# Mutating a minibinder against a bacterial transcriptional repressor

The starting design was an 88-residue minibinder that lay along an exposed strand of its target, a bacterial transcriptional repressor, and extended the target's β-sheet.

Target sequence: MERDTAQRRAIKQAFSDAGRPLGPQEILAAAGKAIDGLGIATVYRTINGLIADDWLVEVQIPGDSSRYEVAGLKHHHHFACRSCERVFDVPGCAHHLDARLPSGFNVEAHDVMLYGTCDTCAAGGKGKPAKTAAKTPAKPAANVRRRSGRR

Starting binder sequence: GITELIIVGDANNRIKIFGFDANGNVDPYYEEYDADTNTRTRVPIPAAVRARLNSRDRRARFREVRRVVRALGAEESYMIRLRVRRRR

Computed backbone of the complex, before any changes:
Amino acid sequence: MERDTAQRRAIKQAFSDAGRPLGPQEILAAAGKAIDGLGIATVYRTINGLIADDWLVEVQIPGDSSRYEVAGLKHHHHFACRSCERVFDVPGCAHHLDARLPSGFNVEAHDVMLYGTCDTCAAGGKGKPAKTAAKTPAKPAANVRRRSGRR
Amino acid sequence: GITELIIVGDANNRIKIFGFDANGNVDPYYEEYDADTNTRTRVPIPAAVRARLNSRDRRARFREVRRVVRALGAEESYMIRLRVRRRR
């Protein structure tokens, strides 16, 4: 009981300190600095409890496992790094959805996911940064492809 | 009719738009918009691909659209999921 309370506090603090969505392994690493004996099973159980309490919300990542972040944040979107798979918050609306949408619809809700390379990976990657000199004026981020099919 | 759109933009200014109805069934065509030429085309989705896209689970639809677009050779720069309602 008292151990569970301390574990819950450490996990909540790790989410609050991160300032971005975290996965269970990232929380285990961060909260484990503050409390001994924290296991991944406890992290999953605690996350599920915090979601049930509306303290966390799930961030769905297409083709990847979910991340979690503190509930109640102002409207924002997410950026996923292709290299390290970390997820970051993007404040405000980064996309213009102008005349590209089919006519005749009202938009009731939206989710936006951006993809690219984060600052850390771009600065510290092996080899030179990819030549992704973007000429795409409507895109929010330069396309960074490491595949062999990219010139 | 259509209650959800999933929009995928890539580095070549190509935008693919997939529509889903309230049962999670994908429209048999996706629209491809070429932002450089301001043109739209409708592209049929093969039946086997539609079977993988059809799902009542919104997470699965979003994930499978990403897989389909990547299989077509596009590297997505963004994906947008819109809940929509047709104007009366």

All complexes described here were modelled, and every binding outcome is a prediction drawn from those models, not a measurement.

Binder strand 5 and the loop after it, from Ser77 to Arg87, ran antiparallel to the target stretch from Gly104 to Tyr115, joined to it by backbone hydrogen bonds. On one face of this sheet, binder Ile80, Leu82 and Val84 met a patch that included target Leu97, Leu101, Phe105 and Val107. On the other, binder helix 2 reached the target segment from Glu58 to Ser66. Neighbouring binder strands approached target Arg100 and Pro102.

Each variant carried one mutation in the binder and was compared with the parent sequence, meaning the best design available at that point.

## Helix 2, an early loop and strand 5

The mutation p.Arg59Met was predicted to be neutral. In helix 2, binder Arg59 had formed a salt bridge with target Glu58, hydrogen-bonded to target Ser66 and rested against target Gln60. Methionine, long but uncharged, kept only the packing on Gln60. The polar links apparently contributed little, as is common when water competes for the same groups. The starting design remained the parent.

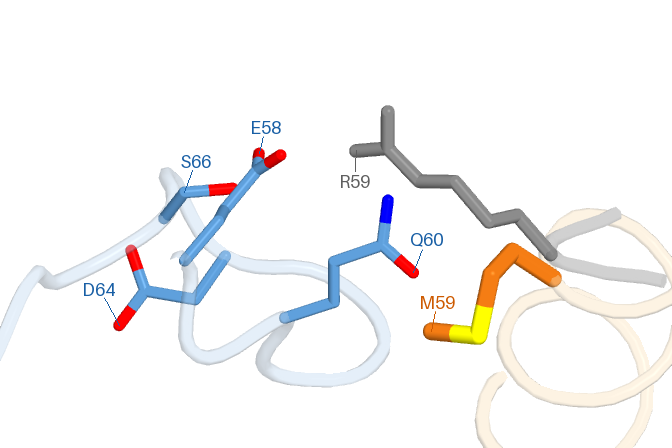
The p.Arg59Met site with target Glu58, Gln60, Asp64 and Ser66, showing the old side chain in gray, the new one in orange and target residues in blue. The close-ups each come from a single predicted structure, whose polar contacts are dashed; the discussion ignores those that don't recur across predictions.

For p.Ala11Leu, the prediction was also neutral. Binder Ala11, in a loop, had only grazed target Lys139, and leucine made similarly marginal contact with target Arg82. A larger hydrophobic side chain generally helps when it has a surface to bury itself against, and this one seemed to find none.

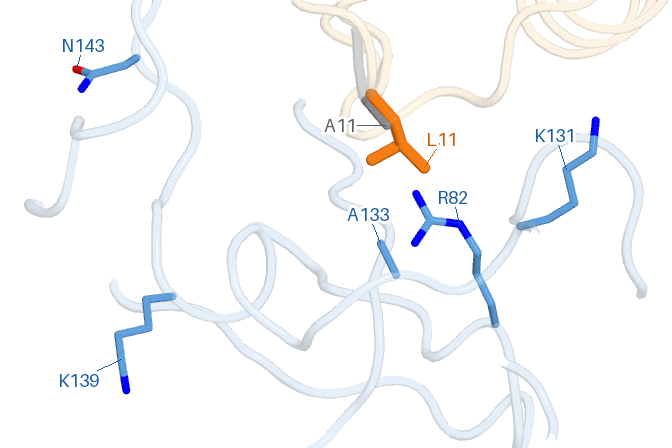
The p.Ala11Leu site with target Arg82, Lys131, Ala133, Lys139 and Asn143.

The variant p.Leu82Lys was predicted to be deleterious and was discarded. From the middle of strand 5, binder Leu82 had packed against target Leu101, Val107 and His110. With lysine there, the complex could not be modelled with confidence, so no new contacts could be assigned. A plausible inference is that this largely nonpolar site needed a hydrophobic occupant, and a charged amine is costly to bury.

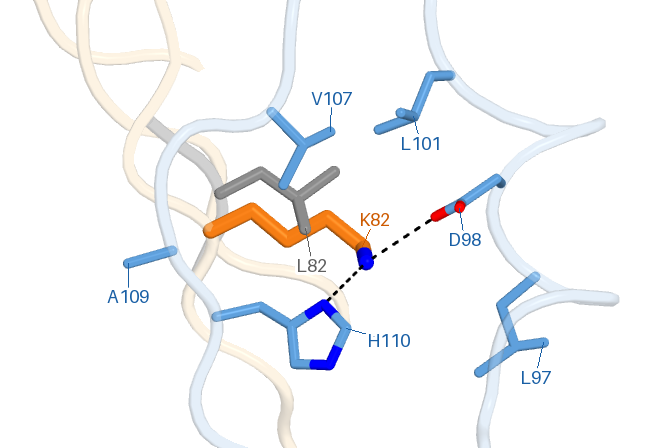
The p.Leu82Lys site with target Leu97, Asp98, Leu101, Val107, Ala109 and His110.

Earlier in the same strand, p.Met79Glu was predicted to be neutral. Binder Met79 had lain against target Pro62 and Tyr115 while its backbone paired with target Met113. Glutamate gave up the side-chain packing but preserved the pairing. This position pointed to the opposite face of the sheet from binder Leu82, and its backbone appeared to matter more than its side chain.

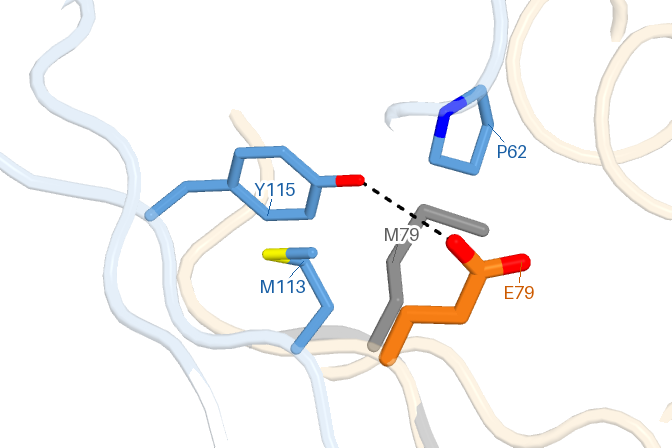
The p.Met79Glu site with target Pro62, Met113 and Tyr115.

## The flanks of the shared sheet

A neutral outcome was predicted for p.Tyr33Gln, in strand 3. The ring of binder Tyr33 had packed against target Arg100, whereas glutamine scarcely reached it. Binder Arg40 also lost its hydrogen bond to the backbone of that arginine. Aromatic rings often make good partners for arginine, but this particular contact seemed dispensable.

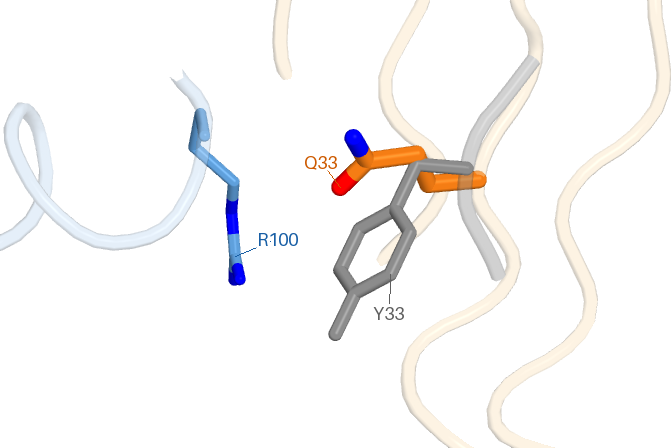
The p.Tyr33Gln site with target Arg100.

The mutation p.Arg81Thr was likewise predicted to be neutral. Binder Arg81, in strand 5, had made a salt bridge with target Asp111 and a hydrogen bond to target Gln60. Threonine lost both but kept the backbone pairing with Asp111, and binder Arg58 picked up a hydrogen bond to target Gln60. That replacement, along with the ease with which threonine fits a β-strand, may have offset the losses.

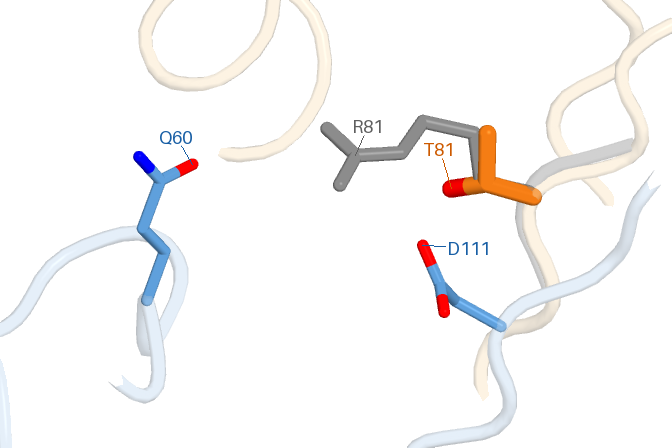
The p.Arg81Thr site with target Gln60 and Asp111.

Reversing a charge with p.Glu75Arg was predicted to be neutral. In the loop leading into strand 5, binder Glu75 had formed a salt bridge with target Arg82 and also touched target Arg145. The new arginine still packed against target Arg82, now bringing like charges together. The absence of a clear penalty suggested that solvent screened these charges or that the loop could adjust.

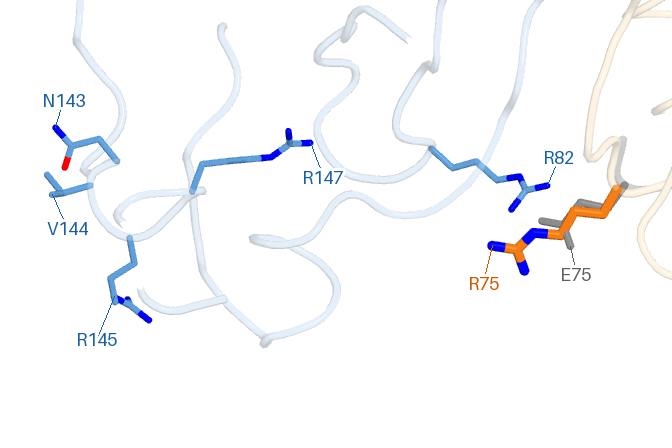
The p.Glu75Arg site with target Arg82, Asn143, Val144, Arg145 and Arg147.

At the far end of the strand, p.Arg87Thr had a neutral predicted effect. Binder Arg87 had paired with the backbone of target Gly104 and hydrogen-bonded to target Asn106. Threonine kept the pairing, exchanged the Asn106 bond for another to the Gly104 backbone, and nestled against target Gly104, Phe105 and Asn106. The two sets of contacts appeared roughly equivalent, and the parent sequence was still the starting design.

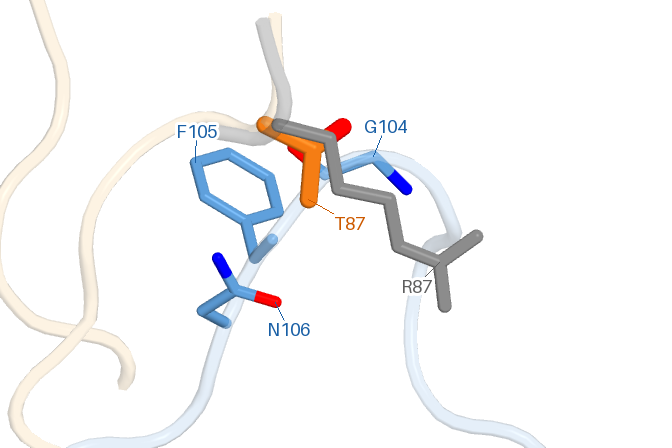
The p.Arg87Thr site with target Gly104, Phe105 and Asn106.

## Around target Arg100 and Tyr115

The mutation p.Ile15Glu was predicted to be beneficial. Binder Ile15, in strand 2, had made only glancing contact with target Arg100, and glutamate formed a salt bridge with it. The surroundings shifted too: binder Ile7 now packed on target Arg100 and binder Leu82 on target Leu97, while binder Tyr33 and Arg40 lost contacts with Arg100. The gain probably came from giving this target arginine a complementary charge, perhaps helped by the repacking. This variant became the parent sequence.

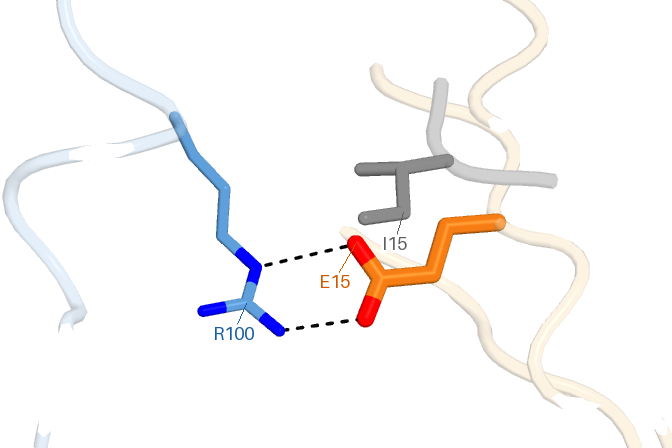
The p.Ile15Glu site with target Arg100.

On that background, p.Ile80Gln was predicted to be deleterious. Binder Ile80, in strand 5, had packed against target Leu97 and Val112, but glutamine retained only Val112. Binder Leu82 also lost its hold on target Leu97, and binder Ile7 left target Arg100. Contacts to that arginine from binder Tyr33, Arg40 and Tyr78 did not compensate. A polar amide had probably disturbed the hydrophobic cluster around target Leu97, and isoleucine was kept.

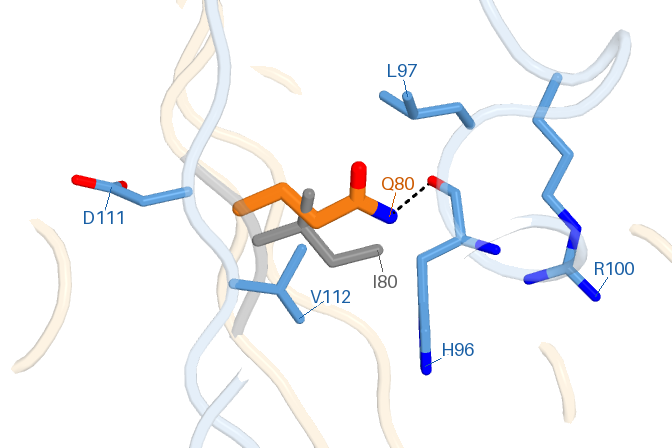
The p.Ile80Gln site with target His96, Leu97, Arg100, Asp111 and Val112.

The variant p.Glu76Pro was predicted to be beneficial and replaced the parent sequence. Just before strand 5, binder Glu76 had packed on target Tyr115 and hydrogen-bonded through its backbone to target Arg82. Proline kept the hydrogen bond but not the packing. Helix 2 contacts also changed, with binder Arg59 gaining a backbone hydrogen bond to target Gln60, and binder Arg66 leaving target Tyr115 and touching target Gly63. These exchanges did not clearly explain the gain. Proline restricts backbone motion, so it may have steadied the entry into the paired strand.

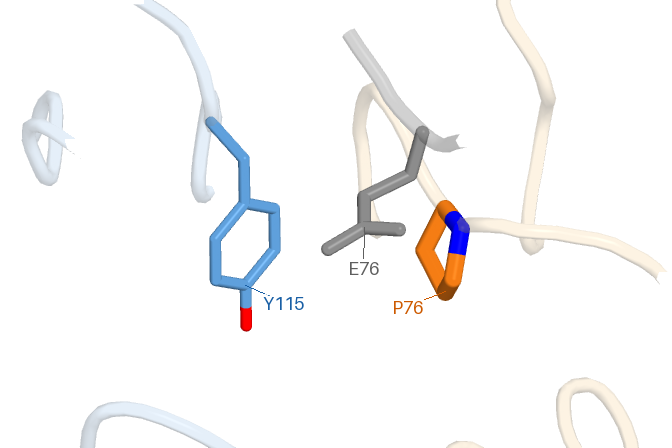
The p.Glu76Pro site with target Tyr115.

A deleterious effect was predicted for p.Leu82Ser. In the parent, binder Leu82 packed against target Leu97, Val107 and His110, whereas serine only brushed target Leu97, Ala109 and His110. Neither a long charged residue nor a small polar one had now been able to replace leucine. Together, the two variants suggested that the site required nonpolar bulk, and leucine stayed.

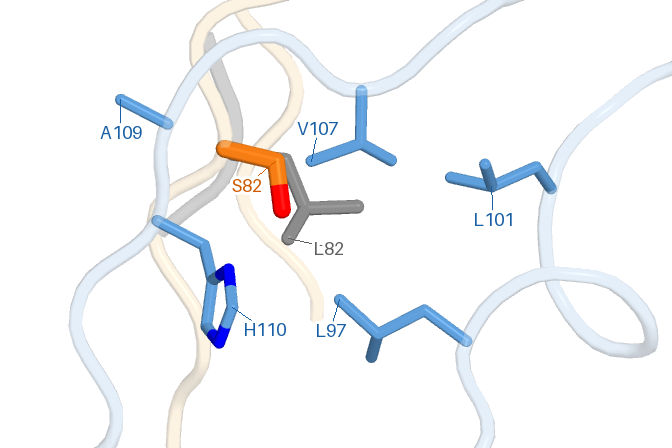
The p.Leu82Ser site with target Leu97, Leu101, Val107, Ala109 and His110.

The loop mutation p.Ala35Tyr was predicted to be strongly deleterious and was not retained. Binder Ala35 had no persistent contact with the target, and tyrosine made only a slight approach to target Arg100. Elsewhere, binder Arg59 lost its backbone hydrogen bond to target Gln60, and binder Phe62 lost its packing on the same residue. These modest changes did not account for so large a penalty. The bulky ring may have disturbed the loop or the binder's seating, but the cause remained uncertain.

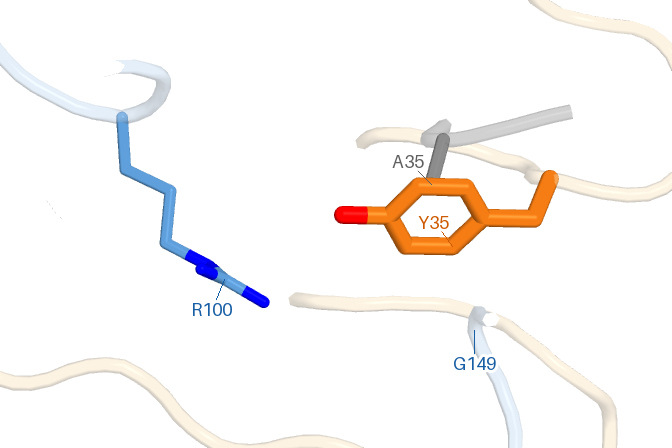
The p.Ala35Tyr site with target Arg100 and Gly149.

In helix 2, p.Arg66Tyr was predicted to be beneficial. Binder Arg66 had packed on target Pro62 and Gly63 and hydrogen-bonded to the Pro62 backbone. Tyrosine gave up that bond but kept the packing, extended it to target Tyr115 and hydrogen-bonded to target Arg82. Binder Pro76 now touched target Tyr115, which binder Met79 no longer did, and binder Glu75 regained packing on target Arg82. A rigid ring with a polar tip seemed well suited to bridging a proline, an aromatic residue and an arginine. This variant was carried forward as the parent sequence.

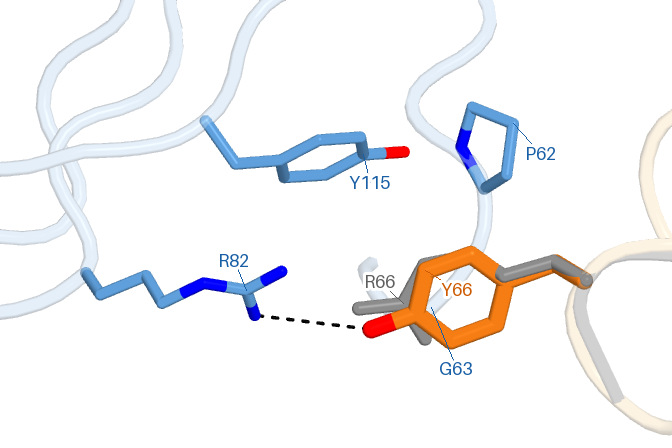
The p.Arg66Tyr site with target Pro62, Gly63, Arg82 and Tyr115, with the old binder superimposed on the new pose.

## Strands 5 and 1

The conservative mutation p.Arg83Lys was predicted to be neutral. Binder Arg83, in strand 5, had paired with the backbone of target Glu108 and Ala109 and packed on Ala109. Lysine preserved these contacts and added packing on Glu108. With the charge and the pairing unchanged, the two long basic residues appeared interchangeable.

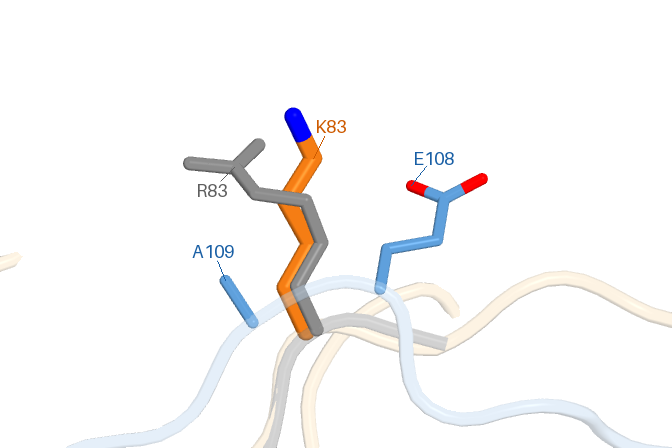
The p.Arg83Lys site with target Glu108 and Ala109.

In strand 1, p.Leu5Met gave a neutral prediction. Binder Leu5 had touched target Leu101, and the longer methionine reached target Pro102 and Phe105 as well. Binder Ile2 and Leu82 also gained packing on this patch. The added contact brought no clear advantage, possibly because ordering a flexible side chain cost about as much as it returned.

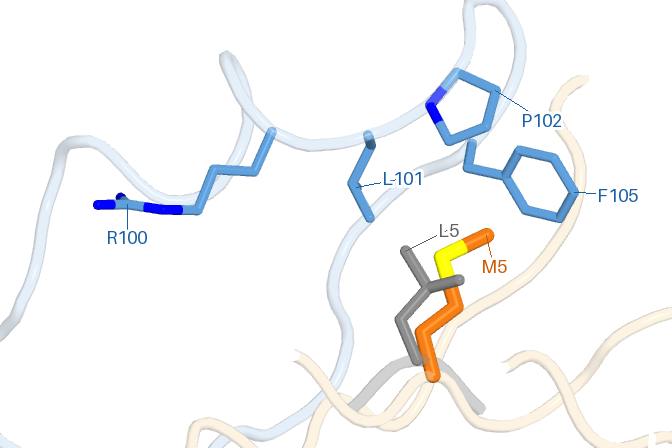
The p.Leu5Met site with target Arg100, Leu101, Pro102 and Phe105.

The variant p.Arg85Lys was predicted to be neutral, leaving the parent sequence in place. Binder Arg85, in strand 5, had paired with the backbone of target Asn106 and formed a salt bridge with target Glu108. Lysine kept the pairing and still lay against Glu108, but without the salt bridge. As at binder position 81, an ion pair on this face of the sheet seemed optional.

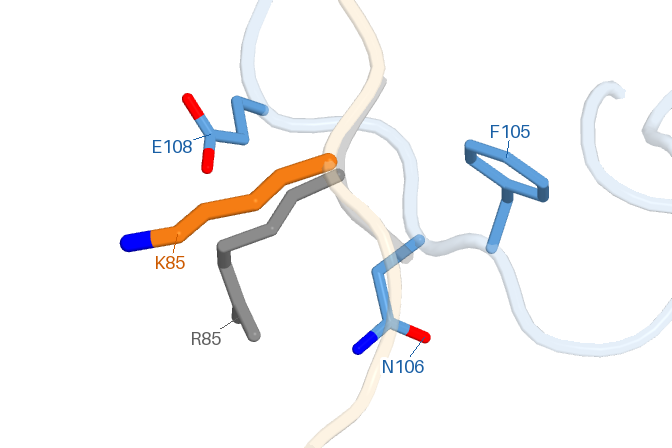
The p.Arg85Lys site with target Phe105, Asn106 and Glu108.

## The interface as a whole

The best design was p.Ile15Glu + p.Arg66Tyr + p.Glu76Pro. It was predicted to be far better than the starting design, and its interface was modelled with confidence.

Final binder sequence: GITELIIVGDANNREKIFGFDANGNVDPYYEEYDADTNTRTRVPIPAAVRARLNSRDRRARFREVYRVVRALGAEPSYMIRLRVRRRR

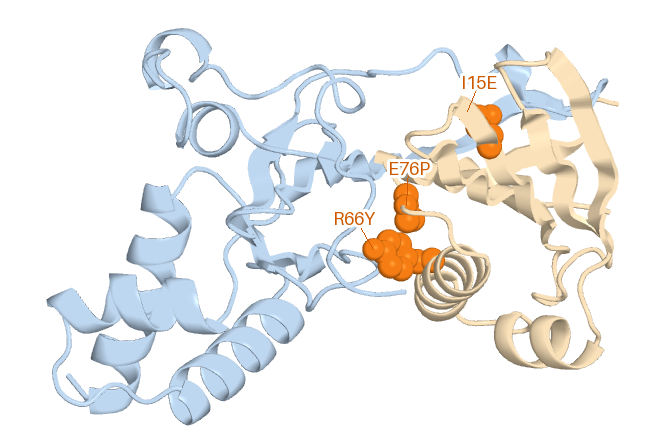
The whole final complex, with the target in pale blue, the binder in pale orange and the side chains that differ from the start as orange spheres.

Against this target, the predictions favored a binder strand paired along target Gly104 to Tyr115, with bulky hydrophobic side chains at binder positions 80 and 82 covering target Leu97, His110 and Val112. Around that core, they favored glutamate at binder position 15 opposite target Arg100, tyrosine at binder position 66 between target Pro62, Tyr115 and Arg82, and proline at binder position 76 leading into the strand.

Binder positions 59, 75, 79, 81, 83, 85 and 87 each tolerated the one substitution tried, even where a salt bridge was lost, and the backbone pairing persisted at those that had it. The predictions argued against polar or charged residues at binder positions 80 and 82, and most strongly against tyrosine at binder position 35, even though that position lay outside the steady contact surface.